The binder covers a mostly helical surface near the N-terminus of a tetratricopeptide repeat protein from Bryobacteraceae, where nonpolar side chains lie among charged and polar ones. The binder itself is an 85-residue miniprotein.

Target sequence: MSRLEAVRALVAQDPTNSRIRFMLCMEYLGASDWQQAVSELKELLARDANYVAAYYQAGRASEELGEEDAARAFYRDGIDAARRTGDAHALSELQAALDILG

Starting binder: LLELVEKFGNPDDVTLEDAQELLREFREAAELSEEARELAQELFEAMAIIALSNMGMPPKGFDVEETAEEFREKLEELKEALEEA

This is the structural model for those sequences.
């Protein structure tokens, strides 16, 4: 059984679990399946706006797709989420990504 | 649920079946405090990560050592919450 198959099974068993769905998103990112990754990350964030790590990954995937406006929006929303949750490391990382993108 | 949770201890022994059994057990529990339900959910998440790592398939984007510490913490918190019920 592959890692992707195991992660899909976990998602199927607990489909609204943000952390489990984030595992699936990371599998798509590792496979350079940027569009599928963004699609899954959007679904995750619609359910859990405070899942800060998802914003950074969605922004990165959007950059790979050449969607710079989408990437900026993810990074900005992620900064807001990092502030809400008190995640200073994530805030710094998201701000740096946004600054680079311009 | 407490009886199942008391069997867990060493993250190196965690299997995917263990995580799946925990998920089923706390979903089927008739009366579970909100605190215990949240702890059981978090424990399931940690066990899933650890189980995949024990199978040689550590999930991407997760730190297994930090998760093992989380597993130990949530396990103790869940036991305490269940004993109070």
């Amino acid at each position: 059984m592959s890692r992707l198959e195991a992660v899909r099974a976990l998602v199927a068993q607990d489909p609204t679990n943000s952390r489990i769905r984030f595992m699936l998103c990371m599998e798509y990112l590792g496979a350079s399946d940027w569009q599928q990754a963004v699609s899954e990350l959007k679904e995750l964030l619609a359910r859990d706006a405070n899942y800060v790590a998802a914003y950074y990954q969605a922004g990165r995937a959007s950059e790979e797709l050449g969607e710079e406006d989408a990437a900026r929006a993810f990074y900005r929303d992620g900064i807001d989420a990092a502030r809400r949750t008190g995640d200073a490391h994530a805030l710094s990382e998201l701000q740096a990504a946004l600054d680079i993108l311009g | 649920l407490l009886e199942l949770v008391e069997k867990f201890g060493n993250p190196d022994d965690v299997t995917l079946e263990d995580a799946q059994e925990l998920l089923r057990e706390f979903r089927e529990a008739a009366e579970l405090s909100e605190e215990a339900r949240e702890l059981a959910q978090e424990l399931f998440e940690a066990m899933a990560i650890i189980a995949l790592s024990n199978m040689g398939m550590p999930p991407k984007g997760f730190d297994v050592e930090e998760t093992a510490e989380e597993f130990r913490e949530k396990l103790e918190e869940l036991k305490e919450a269940l004993e109070e019920a």

All structures and binding effects here are model predictions, and experiments might show otherwise. Each variant carries one mutation in the binder and is compared with the parent, the best design so far.

## Variant 1: F62L

Q: What does F62L, in a binder loop, do?

A: It is predicted to be very harmful. The parent's F62 lies against target R19, F22 and M23, while the variant has no reliable modelled pose. Leucine is still nonpolar, but probably cannot replace the broad face of the ring.

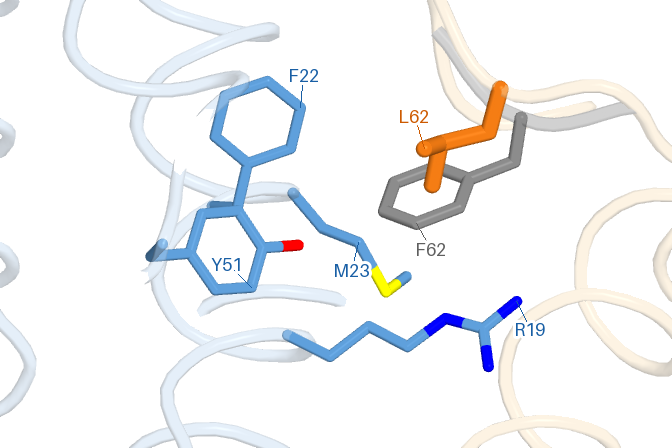
F62L beside target R19, F22, M23 and Y51, with the old side chain gray, the new one orange and the target's residues blue. Each close-up shows one of several predicted models, with close polar atoms joined by dashes; some don't hold up in repeat predictions, and the text doesn't count them.

## Variant 2: R27N

Q: How does R27N, in helix 2, fare?

A: It underperforms badly in silico. R27 hydrogen-bonds to the backbone of target Q13 and rests against D14, forming a salt bridge. The variant cannot be placed with confidence, perhaps because asparagine lacks both the reach and the charge.

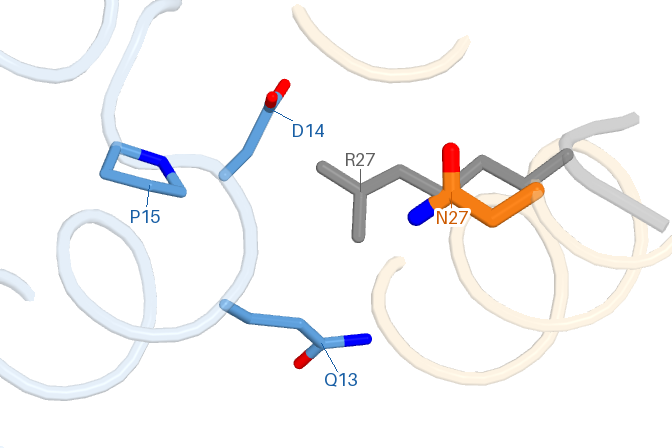
R27N with target Q13, D14 and P15.

## Variant 3: F44I

Q: What follows from F44I in helix 3?

A: This mutation is expected to reduce affinity sharply. F44 sits against target L10, D14 and I20, and with isoleucine the binding mode becomes uncertain. A smaller, branched side chain likely covers this largely nonpolar patch less well.

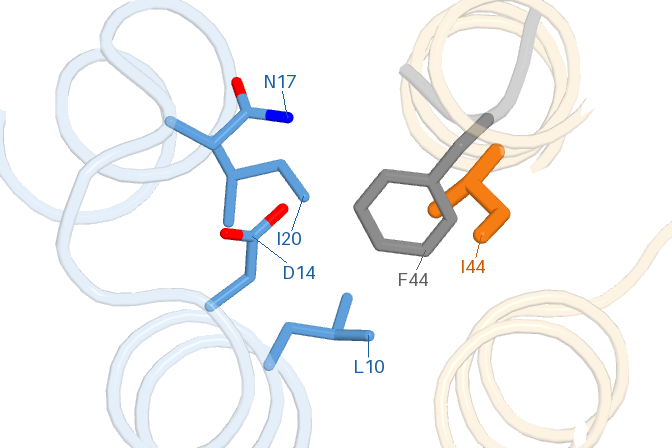
F44I with target L10, D14, N17 and I20.

## Variant 4: M55F

Q: What is the effect of M55F, also in helix 3?

A: The variant is a much poorer predicted binder. M55 only grazes target M1, and no dependable pose emerges with phenylalanine. So faint a contact does not explain the loss, though a rigid ring may fit poorly where methionine can flex.

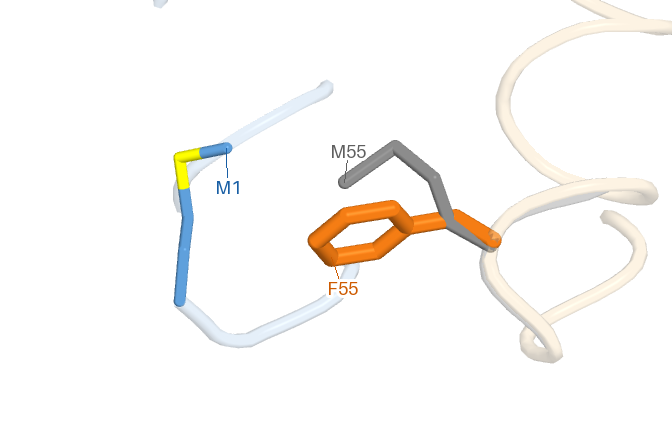
M55F near target M1, with the variant laid onto the parent's pose.

## Variant 5: M57Y

Q: How does the loop mutation M57Y compare with the parent?

A: It falls far short in silico. M57 lies along target S2 and R3, whereas the variant's position on the target is unresolved. Tyrosine may be too bulky and stiff to settle against the start of the target chain.

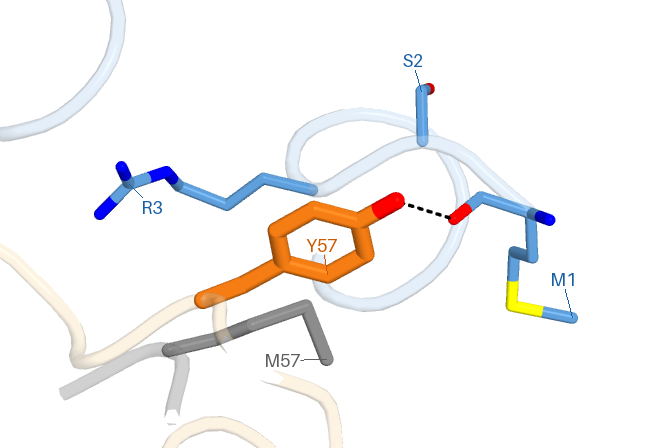
M57Y with target M1, S2 and R3.

## Variant 6: Q41R

Q: What does Q41R do in helix 3?

A: It is predicted to be harmless but no help, so the parent stays. Q41 hydrogen-bonds to target D14. Arginine makes a salt bridge there, hydrogen-bonds to the T16 backbone and touches N17. The cost of desolvating and ordering a long, charged side chain may cancel these gains.

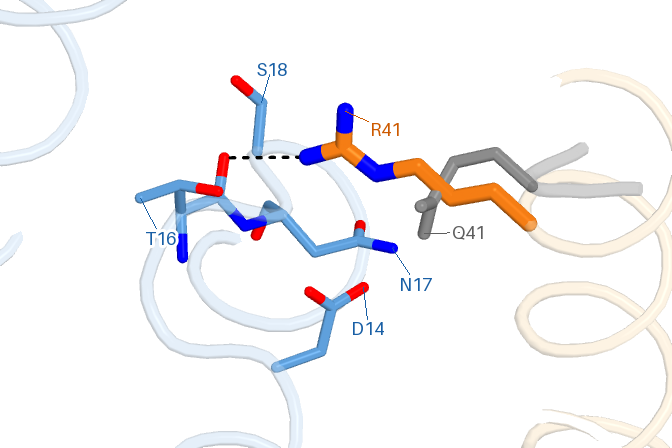
Q41R with target D14, T16, N17 and S18.

## Variant 7: A51G

Q: How does A51G, in helix 3, fare?

A: It outperforms the parent in silico and becomes the new parent. Neither residue makes a lasting contact with the target, so contacts do not explain the gain. Glycine usually destabilizes a helix, but losing the methyl group might let nearby side chains settle differently.

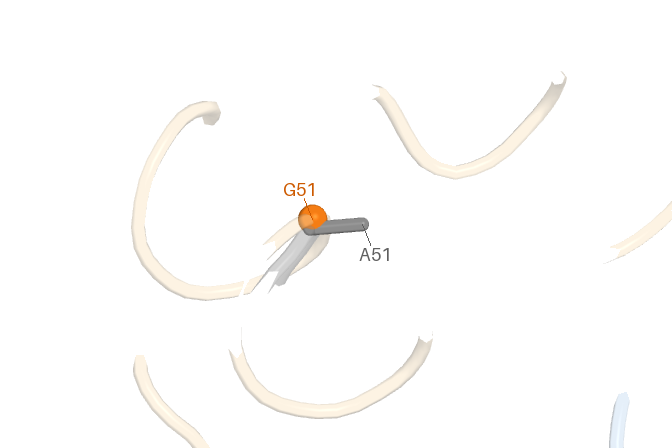
A51G, with no target residue close enough to be drawn.

## Variant 8: T67A

Q: What is the effect of T67A in helix 4?

A: The mutation is predicted to be helpful, and it joins A51G in the parent. Position 67 has no steady contact with the target before or after. Alanine favors helices more than threonine does, so the benefit may come through the binder's own fold.

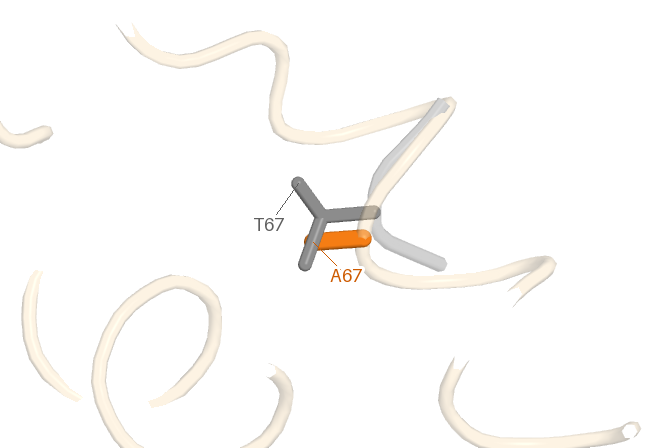
T67A, with no target residue close enough to be drawn.

## Variant 9: K60E

Q: What follows from the charge reversal K60E in the loop?

A: It is expected to reduce affinity and is not kept. K60 lies against target R3, M26, E27 and G30, despite sharing R3's positive charge. E60 forms a salt bridge with R3, still touches M26 and makes a backbone hydrogen bond with E27, while binder P58 gains one with R3. The lost packing on R3, E27 and G30, and a negative charge near E27, may outweigh these additions.

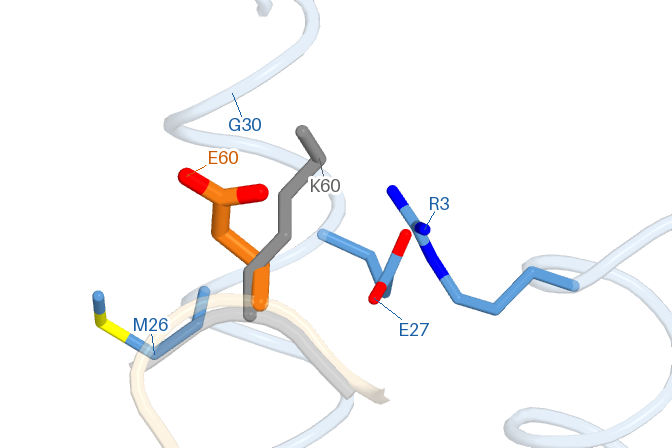
K60E with target R3, M26, E27 and G30.

## Variant 10: R27Y

Q: How does R27Y compare with the parent?

A: It is a far poorer predicted binder. In the current parent, R27's steady contact is its hydrogen bond to the target Q13 backbone. Tyrosine gives this up to hydrogen-bond with and lean on D14. Like asparagine, it is neutral, which suggests that positive charge matters here.

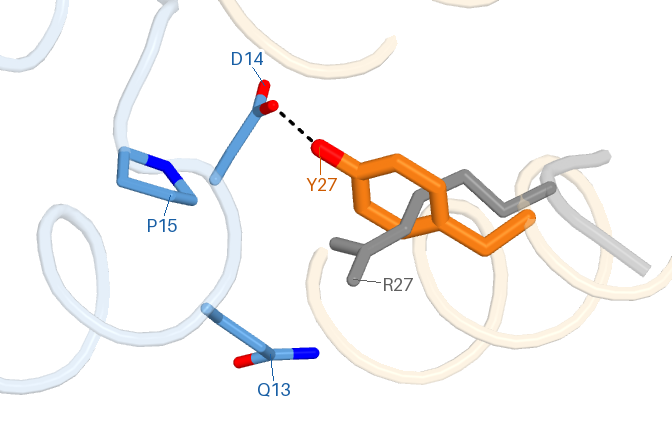
R27Y with target Q13, D14 and P15.

## Variant 11: E28A

Q: What does E28A do in helix 2?

A: Predicted affinity is essentially unchanged, and the parent stays. Neither glutamate nor alanine engages the target steadily. Although it is next to binder R27, this side chain appears to contribute little.

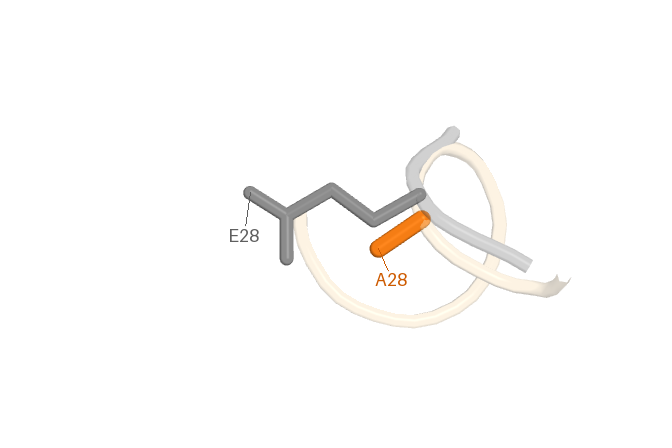
E28A, with no target residue close enough to be drawn.

## Variant 12: R27K

Q: How does R27K fare?

A: It performs on a par with the parent in silico, and arginine is retained. Lysine exchanges the hydrogen bond to the target Q13 backbone for a salt bridge with D14. A long, positive side chain seems to be enough, whichever of these contacts it makes.

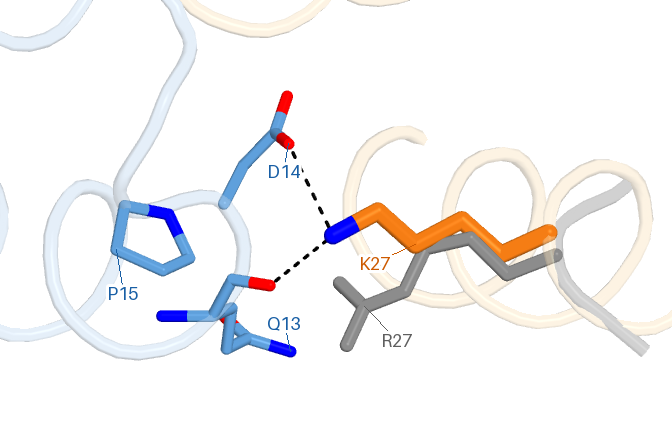
R27K with target Q13, D14 and P15.

## Variant 13: A68K

Q: What is the effect of A68K in helix 4?

A: This mutation is predicted to be harmless, without a gain that would carry it forward. Neither residue holds a contact with the target. Lysine also suits helices, and its charge can probably remain in solvent.

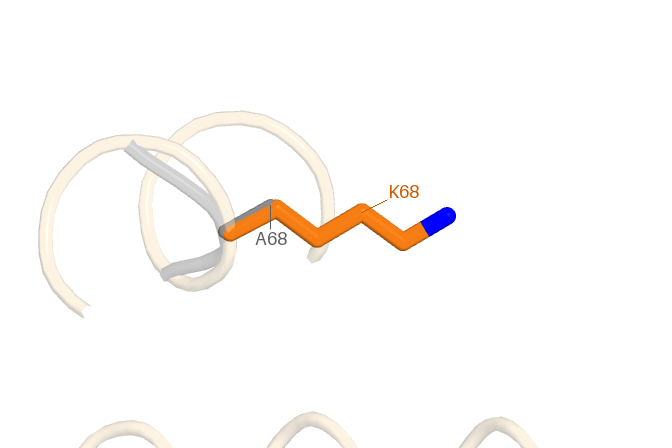
A68K, with no target residue close enough to be drawn.

## Variant 14: F62W

Q: What follows from F62W in the loop?

A: A large drop in affinity is expected. F62 fits against target R19, F22 and M23, but tryptophan leaves the model unsure where the binder sits. Since the smaller leucine also fares badly, the site seems to demand a particular shape.

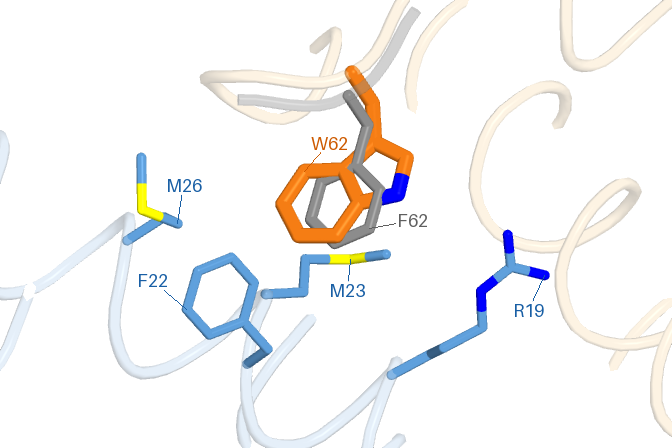
F62W with target R19, F22, M23 and M26.

## Variant 15: I49M

Q: How does I49M, in helix 3, compare with the parent?

A: It underperforms by a wide margin in silico. I49 only brushes target R19 and M23 in this parent, while methionine presses against both. The added contact does not account for the loss, though methionine might crowd a region that binder F62 also uses.

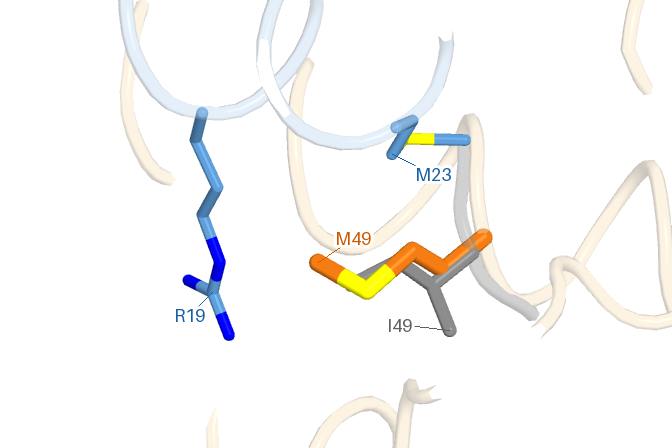
I49M with target R19 and M23.

## Variant 16: R27E

Q: What does the charge reversal R27E do?

A: It is predicted to be strongly harmful. The hydrogen bond to the target Q13 backbone disappears, and glutamate puts a negative charge beside D14. Repulsion likely compounds the loss of positive charge that it shares with asparagine and tyrosine.

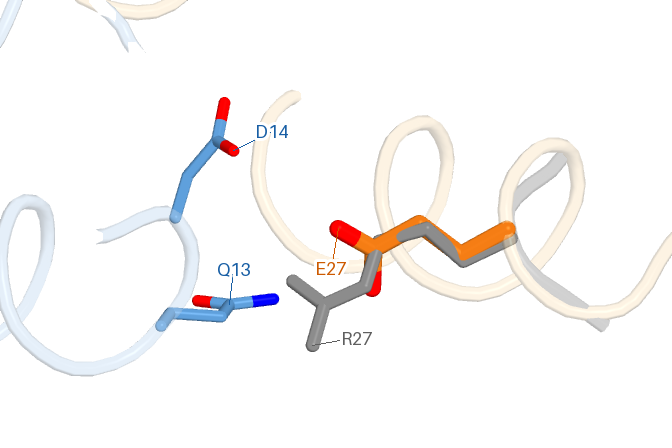
R27E with target Q13 and D14.

## Variant 17: A48Q

Q: What is the effect of A48Q in helix 3?

A: The result is a much poorer predicted binder. A48 lightly touches target L10 and I20, and the variant yields no trustworthy arrangement of the complex. There is probably little room for a longer, polar side chain facing these nonpolar residues.

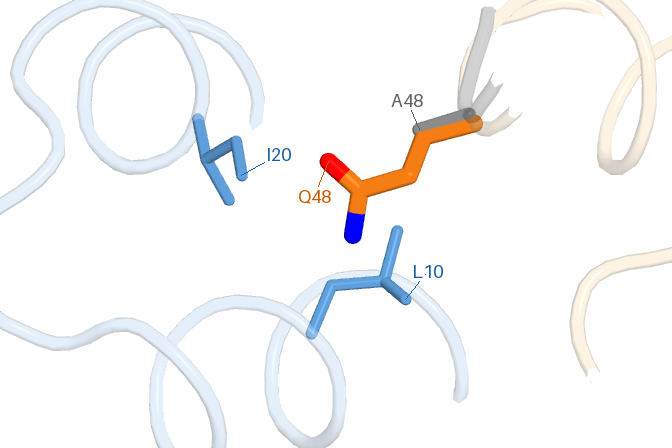
A48Q with target L10 and I20.

## Variant 18: F62Y

Q: How does F62Y fare?

A: It is expected to reduce affinity greatly. Tyrosine keeps target M23 and reaches M26, but loses R19 and F22. Elsewhere, binder F44 loses target D14 and binder E45 loses N17. Binder Q20 gains packing on L10 and a backbone hydrogen bond with Q13, and binder E38 gains a salt bridge with R19. These scattered changes suggest that the added hydroxyl fits poorly and shifts the binder.

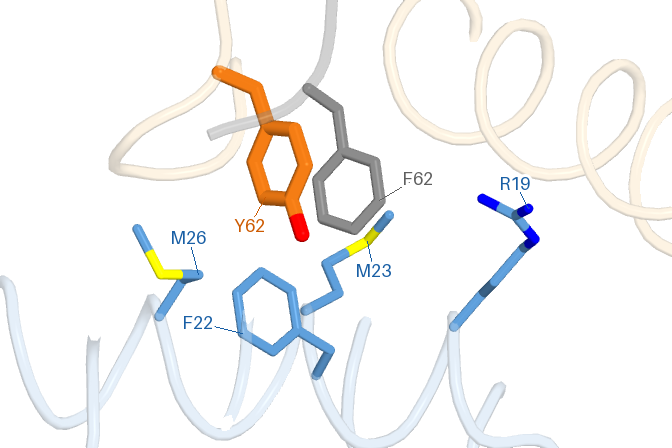
F62Y with target R19, F22, M23 and M26.

## What the target wants

The best design carries A51G and T67A. It far outperforms the starting binder in silico, and its interface is modelled with confidence.

Final binder: LLELVEKFGNPDDVTLEDAQELLREFREAAELSEEARELAQELFEAMAIIGLSNMGMPPKGFDVEEAAEEFREKLEELKEALEEA

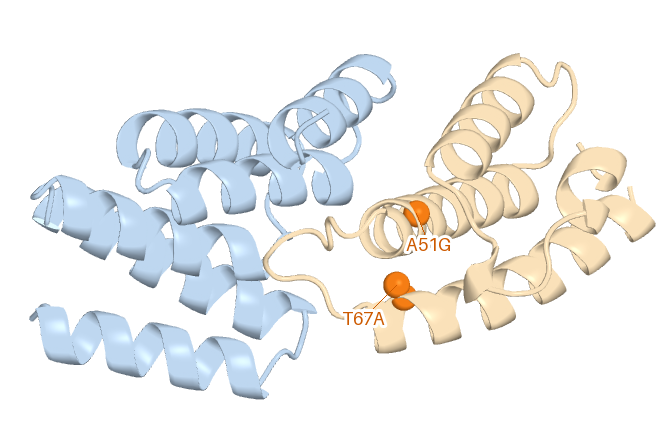
The whole final complex, with the target pale blue, the binder pale orange and the side chains that differ from the start as orange spheres.

The predictions favor phenylalanine at binder position 44, against target L10 and I20, and at 62, against R19, F22 and M23. Position 27 calls for arginine or lysine near target Q13 and D14. The models also prefer a small A48, isoleucine at 49, methionine at 55 and 57, and lysine over glutamate at 60.

Other binder contacts are present but untested: L16 with target L10, Q20 and L23 around Q13, L52 and P59 with M23, and the salt bridges from E45 and E70 to R19.

The predictions argue against replacing either phenylalanine, removing the positive charge at 27, or adding bulk at 48, 55 or 57. Extra salt bridges or closer packing do not by themselves improve predicted binding. Both gains come from smaller side chains at 51 and 67, positions with no steady contact with the target.